Antibody mutations at the surface of a DUF2508 family protein

The target is a DUF2508 family protein from Bacillaceae.

Target sequence: MKVEEVNMKMSTEDKLHVLQELREDIGEAAFRRAVAAVETKHILELMYYKGKRIERTELCNRVNLTLWGFGCEPMSYSWFRAWL

Starting antibody Fv, the first reference, with each chain numbered sequentially: VH: EVQLVESGAEVKKPGASVKVSCKASGYTFTRYSIHWVRQAPGQRLEWMGWIYLFAGDTKYSQKFQDRVTITRDTSASTAYMELSSLRSEDTAIYYCARDSYSRYYDDSYYLTVFLAYWGQGTLVTVSS VL: QSALTQPASVSGSPGQSITISCTGTSSDIGGGFGVSWFQQHPGKAPKLMLYDNSERASGVSSRFSGSKSGNTASLTISGLQAEDEADYYCSSLDSNFNYVFGGGTKLTVL

Every structure, contact and effect on binding described here is computed, not measured in a laboratory.

1. The first candidate carries two heavy-chain mutations, D57N in CDR-H2 and R103Y in CDR-H3. Together they are expected to enhance affinity, and the candidate becomes the reference. Asp57 only grazes the target's Gly71, whereas Asn57 lies against the target's Trp68 and its side chain hydrogen-bonds to that residue's backbone. Arg103 has marginal contacts; Tyr103 rests firmly on target residues Thr12, Glu13, Leu16, Glu39 and Thr66, with a hydrogen bond to Thr66. A plausible reason is that neutral side chains able to both pack and hydrogen-bond suit this mixed surface, though the two contributions cannot be separated.

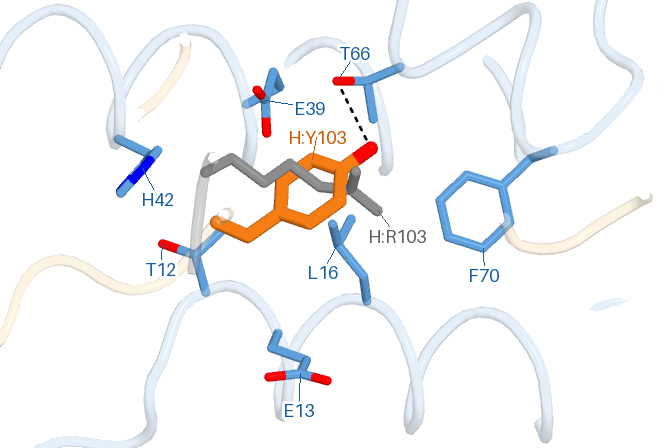
Heavy-chain R103Y near target residues Thr12, Glu13, Leu16, Glu39 and Thr66, with the old side chain in gray, the new one in orange and the target in blue. The close-ups each come from a single predicted structure, whose polar contacts are dashed; a bond that most other predictions lack is treated as absent in the text.

2. The next candidate combines heavy-chain Y52S in CDR-H2 with heavy-chain S108H in CDR-H3. Computed binding goes down, and the reference stays. Tyr52 covers the target's Leu65, Trp68 and Gly69, while Ser52 keeps only Trp68. At position 108, serine's slight contact with the target's Leu46 and Lys50 gives way to nothing steady. Nearby, Tyr101 loses a hydrogen bond to the target's Glu39, and Tyr103 loses the one to Thr66. Serine is probably too small to replace the tyrosine ring.

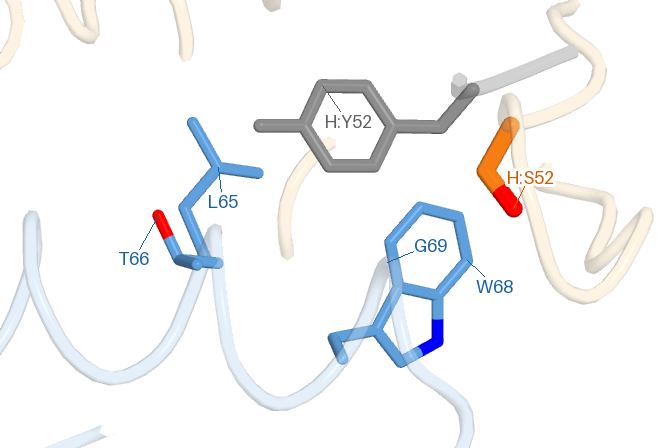
Heavy-chain Y52S beside target residues Leu65, Trp68 and Gly69.

3. Here the heavy-chain mutations Y104K and S108G, both in CDR-H3, come together. The predicted effect is strongly negative, so the reference is unchanged. Tyr104 lightly touches the target's Ser11; Lys104 lightly touches the target's Glu13 without forming a salt bridge. Gly108 has no steady contact. The modelled pose shifts, and Tyr52 loses Trp68 while Tyr103 loses Thr12. One inference is that lysine's charge does not make up for the lost aromatic ring, but the pairing leaves this open.

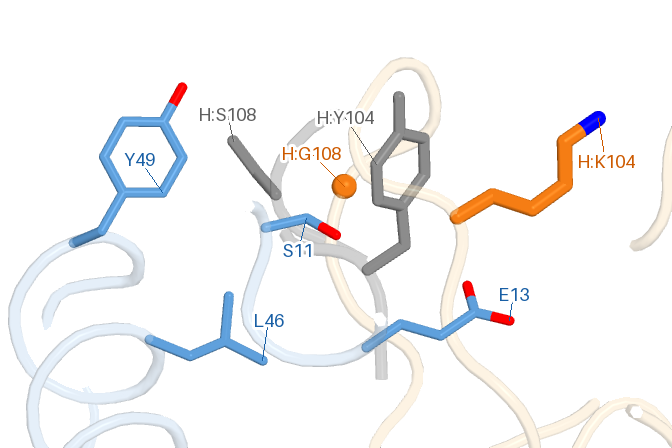
Heavy-chain Y104K and S108G, with target residues Ser11, Glu13 and Leu46 drawn.

4. This candidate pairs heavy-chain I34M, in CDR-H1, with heavy-chain S108G, in CDR-H3. It is more likely to bind, by the model, and it replaces the reference. Neither Ile34 nor Met34 has a steady contact with the target, and Gly108 gives up only serine's faint touch on the target's Leu46 and Lys50. The contacts therefore do not explain the gain, and it cannot be assigned to either mutation. The result does show that Gly108, also present in the previous candidate, is compatible with improved predicted binding.

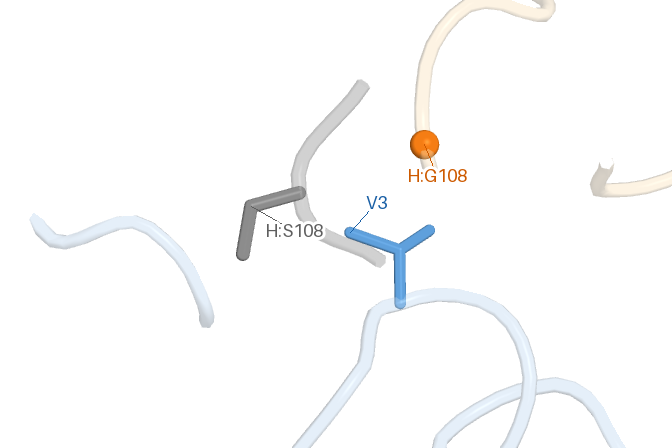
Heavy-chain S108G, with the old binder laid onto the new pose and target residue Val3 drawn.

5. Heavy-chain Y52G in CDR-H2 is now joined by light-chain G34I in CDR-L1. The pair is expected to reduce affinity, and the reference holds. Gly52 merely brushes the target's Gly69, abandoning Leu65 and Trp68, while light-chain Ile34 gains only a marginal touch on the target's Arg62. The pose shifts: heavy-chain Leu53 gains a backbone hydrogen bond with Gly69, but Tyr101 loses Leu65 and Tyr103 loses Thr66. Glycine has no side chain to cover the target here, which probably contributes.

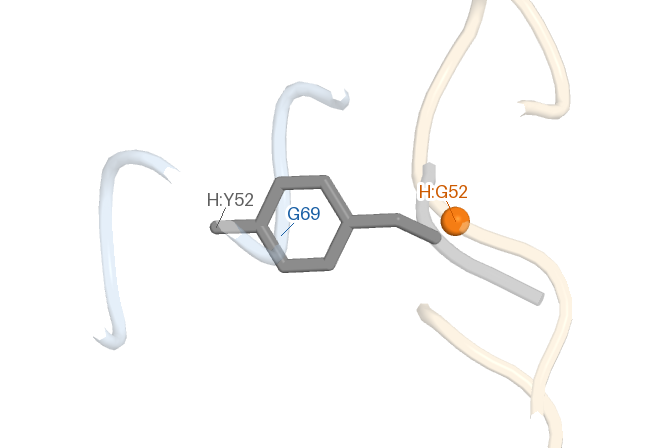
Heavy-chain Y52G near target residue Gly69, with the old binder laid onto the new pose.

6. The mutations are heavy-chain Y52H in CDR-H2 and light-chain F33Y in CDR-L1. Computed binding drops sharply, leaving the reference in place. His52 loses tyrosine's contacts with Leu65, Trp68 and Gly69 and only skims the target's Phe70. Light-chain Tyr33 gains a side-chain hydrogen bond to the backbone of the target's Asn61, yet gives up Arg62 and Leu65. The pose also moves. Both changes add polarity where nonpolar contact is lost, a likely but unseparated cause.

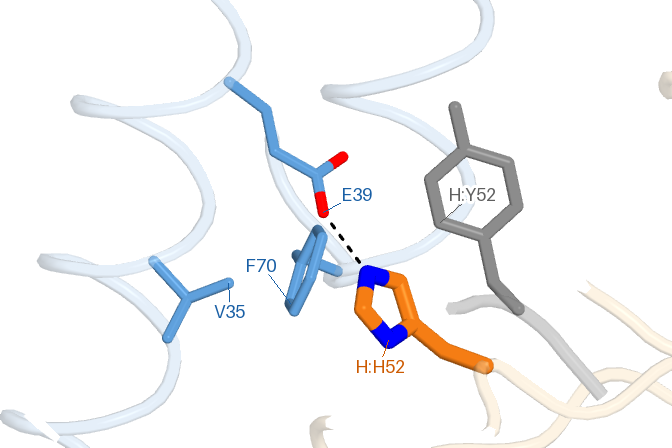
Heavy-chain Y52H, with the old binder laid onto the new pose and target residues Val35, Glu39 and Phe70 drawn.

7. Heavy-chain Y103R, in CDR-H3, appears with light-chain F33N, in CDR-L1. By the model this candidate is far less likely to bind, and the reference remains. Arg103 forms a salt bridge with the target's Glu39 and a backbone hydrogen bond to His42, but leaves Thr12, Glu13 and Thr66. Light-chain Asn33 hydrogen-bonds to the target's Arg62 in place of phenylalanine's broader contact with Asn61, Arg62 and Leu65. Heavy-chain Arg31 also loses its salt bridge with Glu13. The new polar contacts seemingly fail to repay the lost aromatic ones.

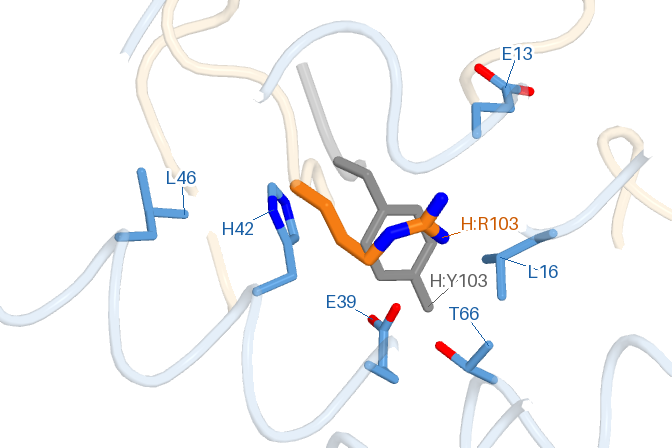
Heavy-chain Y103R near target residues Glu13, Glu39, His42 and Thr66, with the old binder laid onto the new pose.

8. Two heavy-chain CDR-H2 mutations, Y52G and F54L, make up this candidate. The predicted effect is negative, and the reference is kept. Gly52 retains only a trace of contact with the target's Trp68. Leu54 still lies against the target's Phe70 but no longer reaches Leu16. Tyr101 gains a hydrogen bond to Thr66, while Tyr103 loses its own contacts with Thr66 and Glu13. Both replacements are smaller than the rings they remove, which may leave the target less well covered.

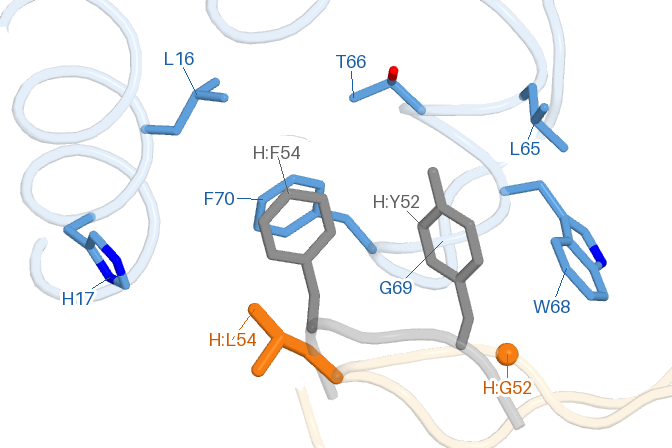
Heavy-chain Y52G and F54L near target residues Leu16, Leu65, Trp68 and Phe70.

9. Heavy-chain A55G in CDR-H2 accompanies heavy-chain Y105E in CDR-H3. Computed binding declines, so the reference stands. Position 55 grazes the target's Gly69 before and after. Tyr105 has slight contact with the target's Asn7 and Leu46; Glu105 has none that lasts. In a shifted pose, Arg31 gains a salt bridge with the target's Asp14, but Tyr101 loses Leu65 and Tyr103 loses its hydrogen bond to Thr66. Swapping an aromatic ring for a negative charge may contribute, though the direct contacts say little.

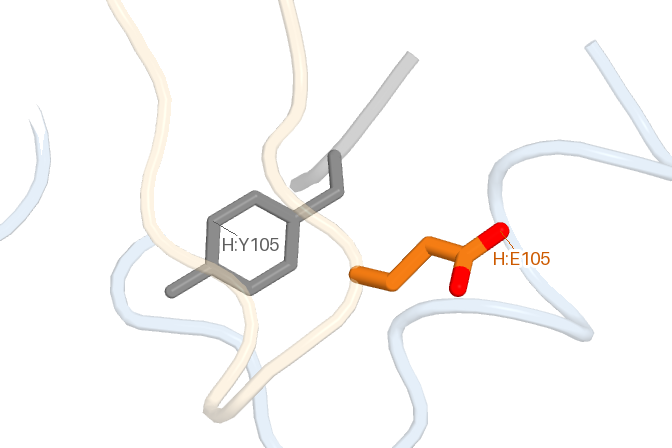
Heavy-chain Y105E, with the old binder laid onto the new pose and no target residue close enough to be drawn.

10. The pair is heavy-chain Y101I in CDR-H3 and light-chain F97Y in CDR-L3. Affinity is expected to fall steeply, and the reference does not change. Ile101 loses Tyr101's contact with the target's Leu65 and barely meets Glu13. Light-chain Tyr97 keeps Asn64, Leu65 and Trp68 and adds a side-chain hydrogen bond to the backbone of Asn64. As the pose shifts, Tyr52 loses both Leu65 and Trp68. Isoleucine's lack of a ring may matter, but the two mutations are not tested apart.

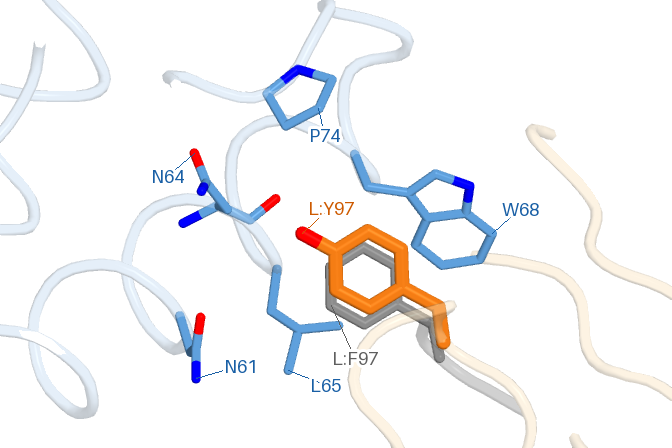
Light-chain F97Y beside target residues Asn64, Leu65 and Trp68.

11. Both mutations, Y105F and L111F, lie in heavy-chain CDR-H3. The candidate is less likely to bind, by the model, and the reference is retained. Phe105 gains a backbone hydrogen bond to the target's Glu13. Leu111 rests on the target's Ile43 and Leu46 and makes a backbone hydrogen bond to Arg62; Phe111 has only faint contact with Glu39 and Arg62. The pose shifts, and Tyr103 loses Glu13 and Thr66. Phenylalanine may be too bulky for leucine's place.

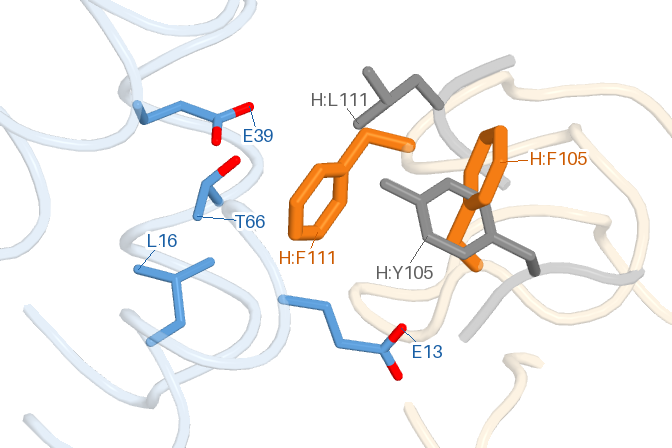
Heavy-chain Y105F and L111F, with the old binder laid onto the new pose and target residues Glu13, Leu16, Glu39 and Thr66 drawn.

12. Tryptophan enters twice, as heavy-chain Y101W in CDR-H3 and light-chain F33W in CDR-L1. The predicted effect is strongly negative, and the reference carries on. Trp101 contacts the target's His42 and Arg62 instead of Leu65. Light-chain Trp33 preserves phenylalanine's contacts with Asn61, Arg62 and Leu65. Elsewhere Tyr52 loses Leu65, and Tyr103 loses its hydrogen bond to Thr66. Tryptophan's extra size may disturb the neighboring fit, so aromatic character alone appears insufficient.

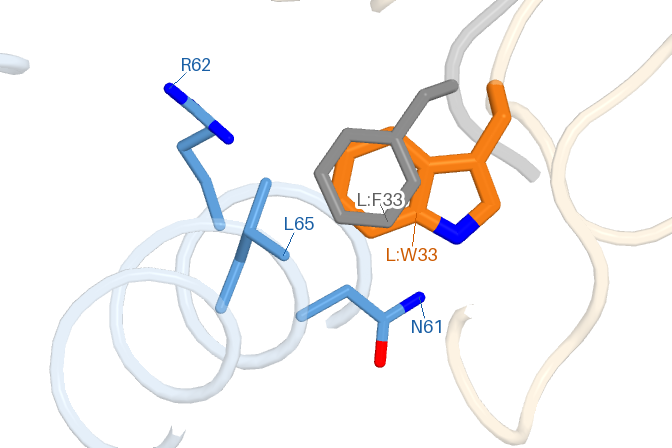
Light-chain F33W against target residues Asn61, Arg62 and Leu65.

13. Heavy-chain F54Y and T58F, both in CDR-H2, are combined. Computed binding goes down by a large margin, and the reference is untouched. Phe54 lies against the target's Leu16 and Phe70. Tyr54 keeps Phe70, loses Leu16, and gains contact with His17 and Gln20 plus a side-chain hydrogen bond to the backbone of His17. Position 58 only brushes Trp68 either way. Tyr52 loses Leu65 and Tyr103 no longer packs against Thr66, but these contacts do not clearly explain so large a drop.

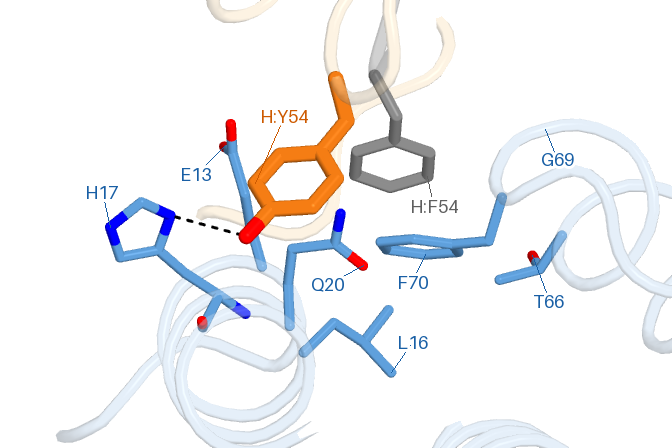
Heavy-chain F54Y near target residues Leu16, His17, Gln20 and Phe70.

14. Two lysines are introduced in the heavy chain, F54K in CDR-H2 and Y104K in CDR-H3. This is expected to reduce affinity greatly, and the reference persists. Lys54 leaves the target's Leu16 and Phe70 for a glancing touch on His17. Lys104 has no steady contact, where Tyr104 meets Glu13. The pose shifts, and Tyr103 loses contact with Glu13 and Thr66. Charged lysine is probably a poor substitute for phenylalanine beside nonpolar Leu16 and Phe70.

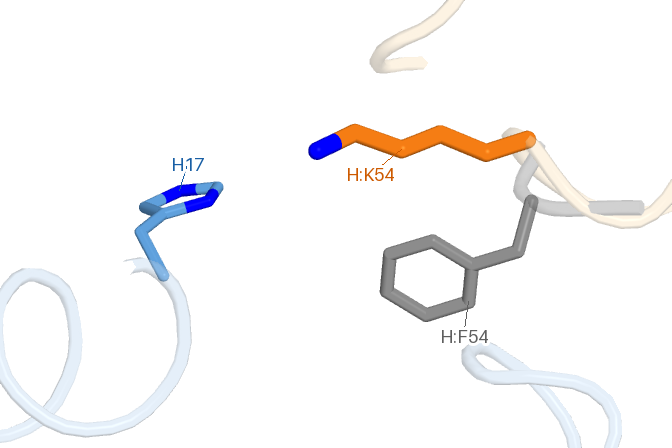
Heavy-chain F54K near target residue His17, with the old binder laid onto the new pose.

15. Heavy-chain F54Y, in CDR-H2, is paired with heavy-chain G108A, in CDR-H3. The model places this candidate below the reference, which is kept. Tyr54 still meets the target's Phe70 but loses Leu16, and position 108 has no steady contact with either residue. Tyr103 loses both its packing and its hydrogen bond at Thr66. Tyrosine's added hydroxyl may suit the nonpolar Leu16 poorly, though G108A could also contribute.

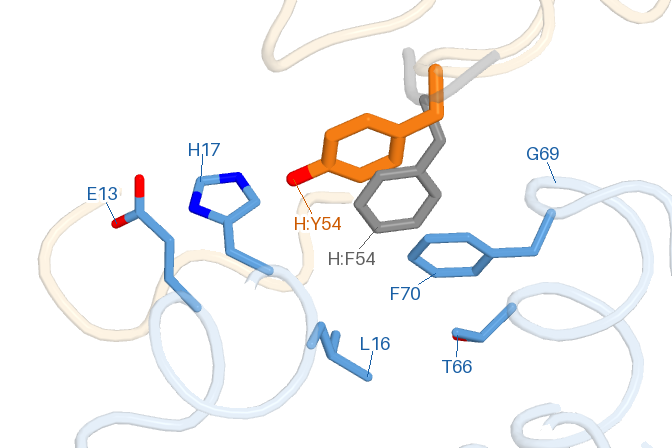
Heavy-chain F54Y near target residues Leu16, His17 and Phe70.

The best design overall is the fourth candidate, which carries heavy-chain I34M, D57N, R103Y and S108G. It is predicted to bind far better than the starting antibody, with moderate confidence in its modelled interface.

Final antibody Fv sequence: VH: EVQLVESGAEVKKPGASVKVSCKASGYTFTRYSMHWVRQAPGQRLEWMGWIYLFAGNTKYSQKFQDRVTITRDTSASTAYMELSSLRSEDTAIYYCARDSYSYYYDDGYYLTVFLAYWGQGTLVTVSS VL: QSALTQPASVSGSPGQSITISCTGTSSDIGGGFGVSWFQQHPGKAPKLMLYDNSERASGVSSRFSGSKSGNTASLTISGLQAEDEADYYCSSLDSNFNYVFGGGTKLTVL

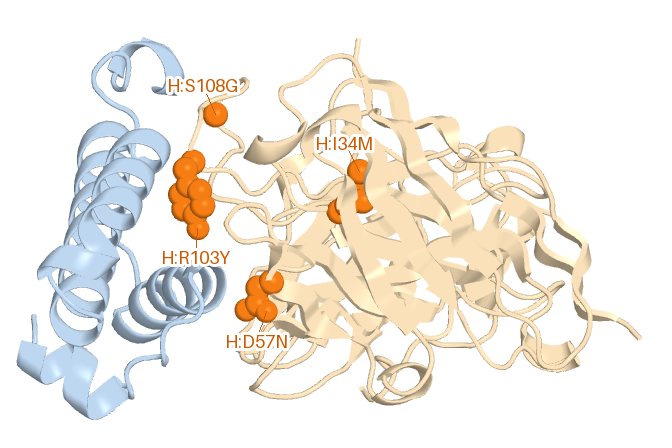
The whole final complex, with the target in pale blue, the binder in pale orange and the side chains that differ from the start as orange spheres.

What this target wants from a binder, as far as the predictions show, is a well-fitted aromatic surface with a few polar anchors. They favor keeping heavy-chain Tyr52 over Leu65, Trp68 and Gly69: serine, glycine and histidine all accompany losses. They favor Phe54 against Leu16 and Phe70, since leucine, tyrosine and lysine fare worse there. Tyr101 is preferred to isoleucine or tryptophan, and Tyr103, which joins packing to a hydrogen bond with Thr66, is preferred to arginine. Lysine at position 104 appears only in candidates with large predicted losses. Leu111 seems better left as leucine, and light-chain Phe33 as phenylalanine. Asn57 and the salt bridge from heavy-chain Arg31 to Glu13 supply polar contacts at the edges.

The predictions advise against shrinking the central aromatics, placing charge where they pack, or assuming that a larger ring or an extra hydrogen bond will help. Most of these lessons come from paired mutations, so each position's own share remains uncertain.